Engineer: Which surface of this ISL3 family transposase from Alphaproteobacteria does the 63-residue minibinder cover?

The target sequence is: MQDFFRPLISSELSIVQILPRADRVVLVARPTAKETCCPCCGFRTARVHSHYQRRLADLPWHGRVVEVQLQARRLRCVNPGCSRQIFTERLPQTVLPKARRTTRLYEHHLAISFATGGEPGSRLSRKLGMPVSGDTLLRMVRMAACEPISAPRVVGVDDWAWRKGQGYGTIICDLERNRVLDLLPDRNADTLASWLGRYPGIEVIARDRRRLRRRRSSRRA

The starting binder is: SVREDWRREGGPEEDFELIEEALDMDPEDVFDSLRERGLSLDRAVFYTFFHIRLRAERAAAAQ

Structure prediction before any mutation:
Amino acid sequence: MQDFFRPLISSELSIVQILPRADRVVLVARPTAKETCCPCCGFRTARVHSHYQRRLADLPWHGRVVEVQLQARRLRCVNPGCSRQIFTERLPQTVLPKARRTTRLYEHHLAISFATGGEPGSRLSRKLGMPVSGDTLLRMVRMAACEPISAPRVVGVDDWAWRKGQGYGTIICDLERNRVLDLLPDRNADTLASWLGRYPGIEVIARDRRRLRRRRSSRRA
Amino acid sequence: SVREDWRREGGPEEDFELIEEALDMDPEDVFDSLRERGLSLDRAVFYTFFHIRLRAERAAAAQ
Repeated sequence: MQDFFRPLISSELSIVQILPRADRVVLVARPTAKETCCPCCGFRTARVHSHYQRRLADLPWHGRVVEVQLQARRLRCVNPGCSRQIFTERLPQTVLPKARRTTRLYEHHLAISFATGGEPGSRLSRKLGMPVSGDTLLRMVRMAACEPISAPRVVGVDDWAWRKGQGYGTIICDLERNRVLDLLPDRNADTLASWLGRYPGIEVIARDRRRLRRRRSSRRA
Repeated sequence: SVREDWRREGGPEEDFELIEEALDMDPEDVFDSLRERGLSLDRAVFYTFFHIRLRAERAAAAQ
């Protein structure tokens, strides 16, 4: 049987042990690299100060929910000119500091939420073996919209539903960078106009994500 | 591109057309259909996520 080429775990981690559980697979892992860089000054160090465990959600494996138990390190910065003395190991291709899910899982959840909405996204995520609440999906979209960005030039505007039978809001995306810019509470033209006024560099507004050459939109948001 | 990623990640070429033909379906309905066809959960997850990605790519290209 051909397995899809998707690594079981980040290349920054080595699996120490695989522990089957009734409801998931636990991957006990540790960083592969002995040296890491200080986040303040960039100097490399291998001086371990202490160890601690992080529990992370990750993508499913063979239909099972996956939890990574990461044997993480705190290291000492060896640059005498640096104000940082002890720091938690950074795994920039795997997980942000303090995050409880891997970056790749976060990206999957965000894509699902963008495509379907919070409650429908939660339902789909459970079926996919990566369960998450609708409130968490909504927070992920809102947090992604709050990240600092260059002023957008080309934006997409579309309806976005929280759940079936509920009211609609508006999702706004940067179509050049493929990221969510904001969620608006309604489909009111005044609400959208106010938002657009904060970004005077916008040159193109696409509705239904199809309209570079012509604005079709009399369409209801 | 999503098709290049599909190839690189081991998706069968003939099955990419299945995902393309389903672009107007909701992703949950795609997943349910794939499971009814007998795809393993792992494959159904892989195909469903590529369906989501392809929808987004095609929506962007229509601009």

Analyst: It covers a largely hydrophobic helical patch that includes target H108, A111 and L128, bordered by the positive R123 and K127 and by loops around F4 and H62. The binder faces it mainly with helices 3 and 4. All structures here, and all verdicts on whether a substitution strengthens, weakens or maintains binding, are computed rather than measured.

Engineer: What does F49→L do in the binder's helix 4?

Analyst: Predicted affinity increases, and this variant becomes the reference, the design that subsequent substitutions build on. Phenylalanine lies against target H108 and A111, while leucine keeps H108 and reaches F5, L128 and M130. The binder shifts, bringing its I52 onto target I112 while giving up contacts with target Q2 and R209. A smaller aliphatic side chain may settle into this hydrophobic patch more easily than a rigid ring.

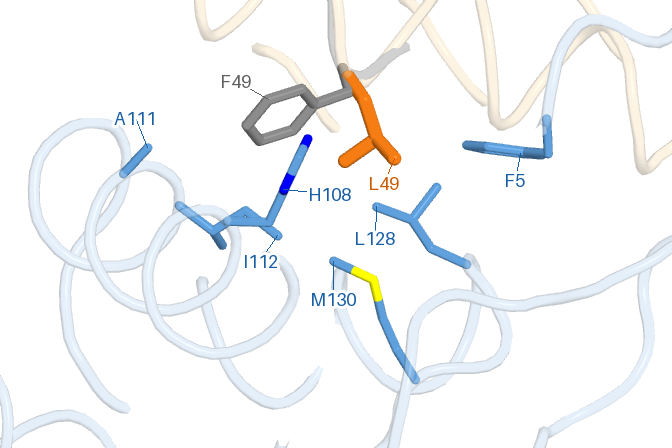
F49→L, with the old side chain in gray, the new one in orange, and target residues including F5, H108, L128 and M130 in blue. These views use one predicted model apiece and draw its polar contacts as dashes; the description keeps to bonds found in a majority of the models.

Engineer: And Q63→S, at the binder's C-terminus?

Analyst: Predicted binding is about the same, so Q63 stays. Glutamine touches target V154 and L175, and the shorter serine keeps only V154. Binder D42 also gains a hydrogen bond to target H62. The L175 contact seems to matter little.

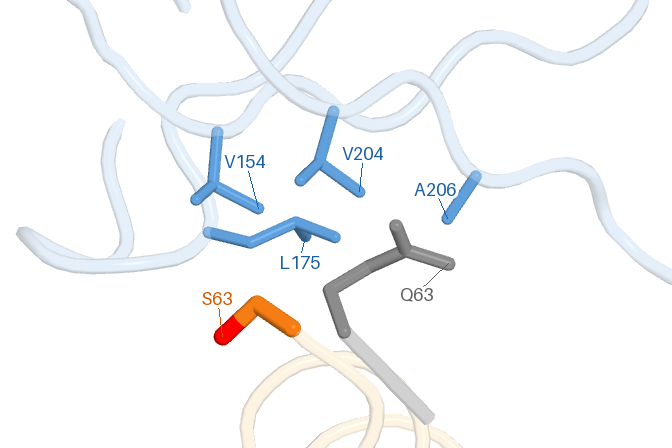
Q63→S beside target V154, L175, V204 and A206.

Engineer: How does P27→N in helix 3 fare?

Analyst: Predicted binding is far weaker. Asparagine keeps proline's contact with target T116 and adds a hydrogen bond to the backbone of A115. However, the binder moves, and its E28 loses a salt bridge to target K127 and packing against R123. Proline's rigidity may help position this helix.

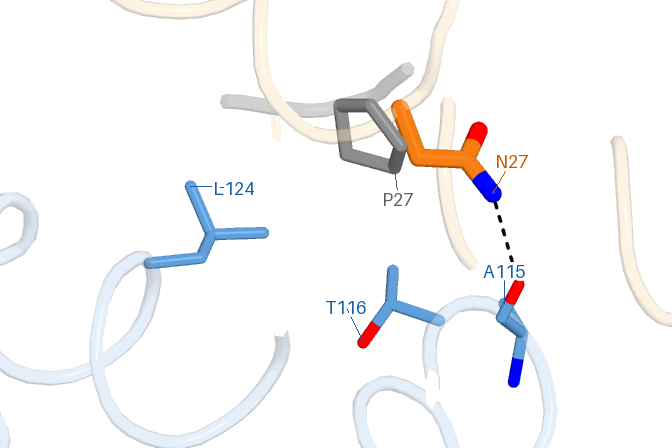
P27→N near target A115, T116 and L124.

Engineer: What about Y47→W in helix 4?

Analyst: Predicted affinity decreases. Tyrosine only grazes target F4, and tryptophan finds no lasting partner. The binder repositions, and its neighboring F46 comes off target F4, so the larger ring may disturb the packing next to it.

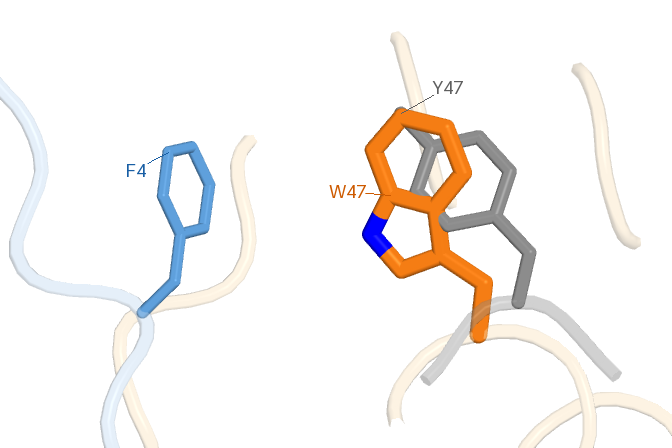
Y47→W with target F4.

Engineer: Suppose D42→V and R55→Y are made together in helix 4?

Analyst: Predicted affinity decreases sharply. In the reference, binder D42 rests against target H62 and hydrogen-bonds to its backbone, while binder R55 brushes target A115, R209 and R211. Valine removes a like charge near target D3, but its side chain cannot make that hydrogen bond. The variant cannot be placed reliably on the target, so its contacts are unknown, and neither substitution can be blamed alone.

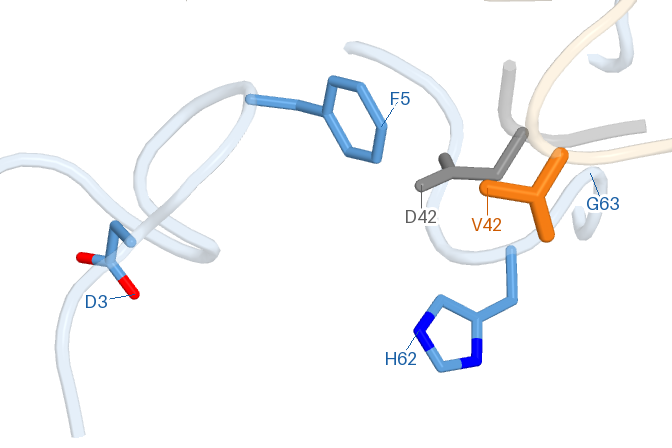
D42→V among target D3, F5, H62 and G63.

Engineer: What happens with D32→Y in helix 3?

Analyst: The variant is predicted to bind much more weakly. Aspartate forms a salt bridge with target K127, whereas tyrosine merely leans on it. As the binder shifts, its E28 also loses its bridge to K127 and its packing on target R123. New contacts with target P60 and H108 apparently cannot make up for the lost charge pairing.

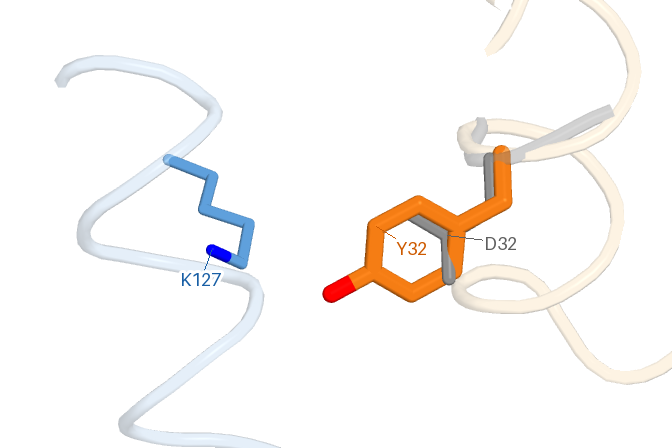
D32→Y beside target K127, with the old binder overlaid on the new pose.

Engineer: And R37→Y, further along that helix?

Analyst: Predicted binding is weaker. Neither side chain has a consistent contact with the target. The binder moves, its D42 gaining a hydrogen bond to target H62 and its R53 meeting target H108, but these contacts do not explain the decline.

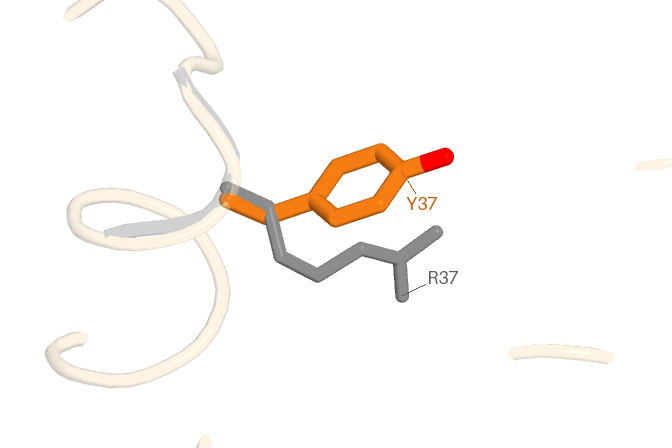
R37→Y, with the old binder overlaid on the new pose and no target residue near enough to draw.

Engineer: What does L41→H do, early in helix 4?

Analyst: Predicted binding is stronger, and H41 joins L49 in the reference. Leucine touches target G63. In an adjusted pose, histidine keeps that contact, adds target L128 and hydrogen-bonds to the backbone of K127. A compact polar ring plausibly suits a spot where hydrophobic surface meets accessible backbone.

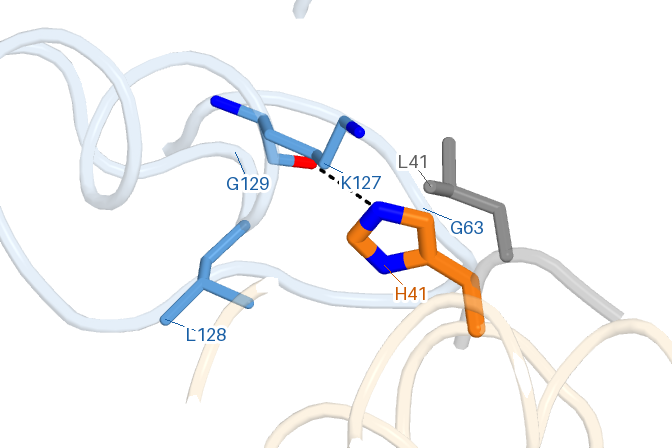
L41→H among target G63, K127, L128 and G129.

Engineer: How about R53→K in the same helix?

Analyst: Predicted affinity is essentially unchanged, and R53 is retained. Arginine has no stable target partner, and lysine only skims target H108. The swap preserves the positive charge at what appears to be a peripheral position.

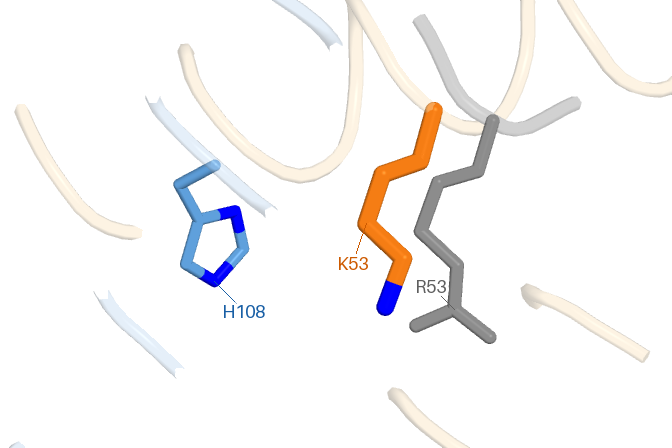
R53→K near target H108.

Engineer: What comes of pairing D26→Q, in a loop, with F31→D, in helix 3?

Analyst: There is a large decrease in predicted affinity. Binder F31 lies against target K127 and L128. Aspartate there touches target L124 and forms a salt bridge with K127, but leaves L128. In the altered pose, binder E28 loses its bridges to target R123 and K127, and binder R35 brings a like charge near K127. Position 26 goes from no regular contact to glancing ones, including target A115 and T116. Losing the aromatic packing is a plausible cause, though the pair does not isolate it.

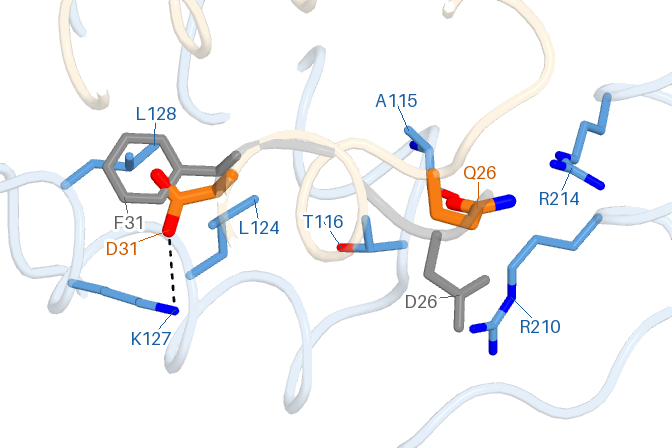
F31→D and D26→Q with target residues including A115, T116, L124, K127 and L128.

Engineer: And G10→M, in the loop after helix 1?

Analyst: This one weakens predicted binding. Glycine lightly touches target F4, while methionine holds no contact. The binder rearranges: its W6, E9 and L49 meet target H108, M1 and F4 respectively, and its R43 leaves F4. The loop may need glycine's flexibility, but the contacts give no clear answer.

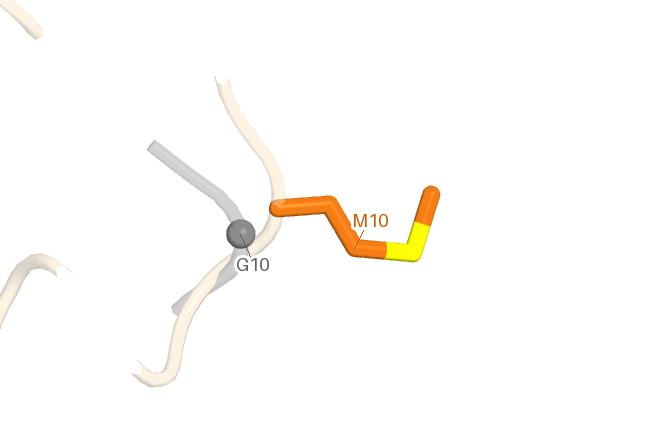
G10→M, with the old binder superimposed on the new pose and no target residue within drawing range.

Engineer: What about the loop substitution D24→N?

Analyst: Predicted binding holds about level, and the reference keeps D24. Neither residue engages the target steadily, so this charge seems unimportant to the interface.

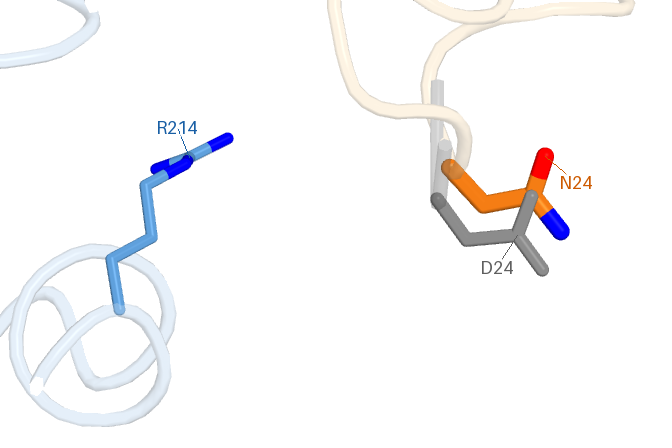
D24→N with target R214.

Engineer: What is the effect of V45→F in helix 4?

Analyst: Predicted affinity decreases greatly. Valine sits against target P60 and L128. Phenylalanine keeps both and adds M130, but binder D42 loses its hydrogen bond to the backbone of target G63. The ring may be too bulky here, gaining hydrophobic contact at the expense of the fit nearby.

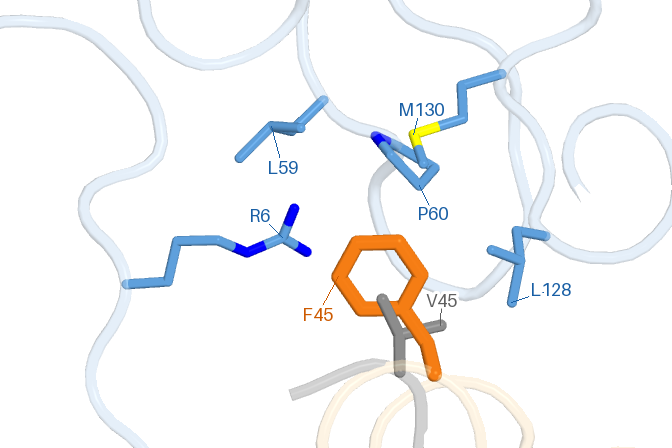
V45→F among target R6, L59, P60, L128 and M130.

Engineer: And E28→D in helix 3?

Analyst: There is little change in predicted affinity, so E28 remains. Glutamate forms salt bridges with target R123 and K127 and lies against L124 and K127. The shorter aspartate keeps only the K127 bridge, which suggests that this pairing is sufficient here.

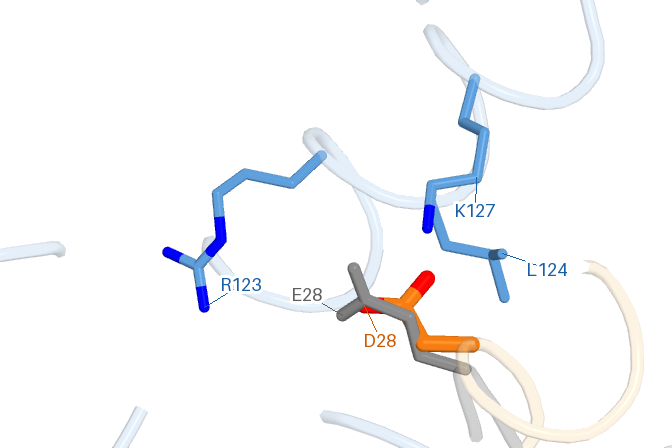
E28→D beside target R123, L124 and K127.

Engineer: How do L49→M and F50→H do together in helix 4?

Analyst: Predicted affinity increases, and both enter the reference. Leucine contacts target H108, I112 and M130, while methionine keeps H108 and I112. Neither residue at binder position 50 has a persistent target contact. The contacts therefore do not explain the gain, and neither substitution can take the credit alone.

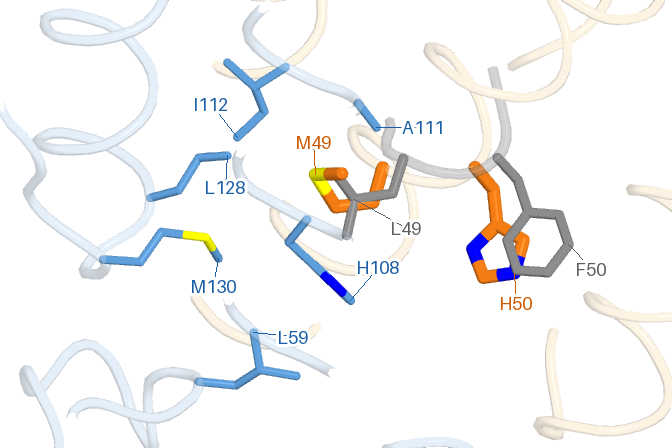
L49→M and F50→H with target residues including H108, I112 and M130.

Engineer: What about S40→V, in the loop before helix 4, together with H41→Y?

Analyst: Predicted binding becomes far weaker. Tyrosine retains histidine's contacts with target G63, L128 and the K127 backbone, and adds hydrogen bonds to the backbones of L128 and G129 as the binder shifts. Neither serine nor valine holds on to the target. Serine may cap helix 4 in a way valine cannot, or tyrosine may be too large, but the two effects cannot be separated. Extra hydrogen bonds do not guarantee stronger predicted binding.

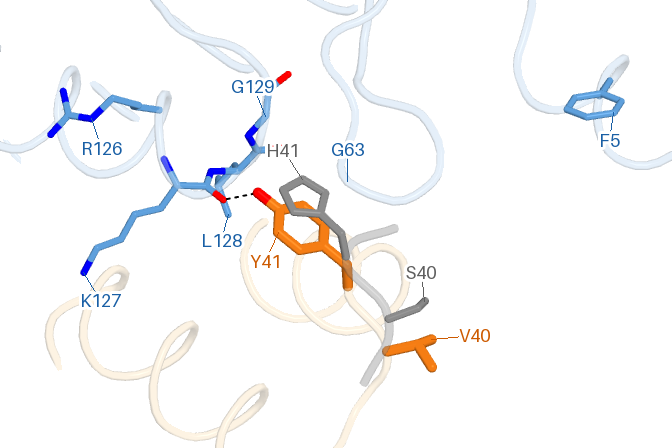
H41→Y and S40→V with target residues including G63, K127, L128 and G129.

Engineer: Which design ranks highest overall?

Analyst: The one carrying L41→H, F49→M and F50→H relative to the start. Its predicted binding is far stronger than the starting design's, and its interface is modelled with confidence.

Its sequence is: SVREDWRREGGPEEDFELIEEALDMDPEDVFDSLRERGLSHDRAVFYTMHHIRLRAERAAAAQ

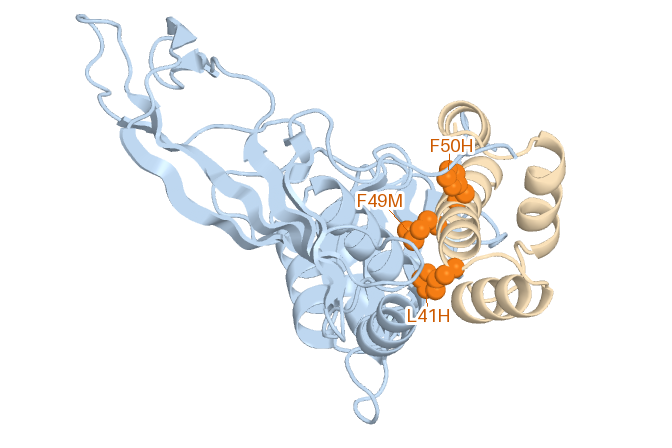
The whole final complex, with the target in pale blue, the binder in pale orange and the side chains that differ from the start as orange spheres.

Engineer: So what does this target want from a binder?

Analyst: On helix 4, the predictions favor nonaromatic hydrophobic side chains at the center: a small V45 against target L128, methionine or leucine at 49 against target H108 and I112, and I52 against target A111 and I112. At the start of that helix they favor polar groups that reach the target's backbone, with H41 bonding to K127 and D42 to H62 and G63.

On helix 3, they favor proline at 27 against target T116, and acidic residues at 28 and 32 facing target K127, with either acid serving at 28. Binder F31 against target K127 and L128 also looks worth keeping, although the evidence for it, as for D42, comes from paired substitutions.

They disfavor an aromatic ring at binder position 32 or 45, tryptophan at 47, and changes that pull the acidic residues away from target K127. Even positions with little direct contact, such as binder G10 and R37, can lower predicted affinity when replaced, and a new contact should always be weighed against those it displaces.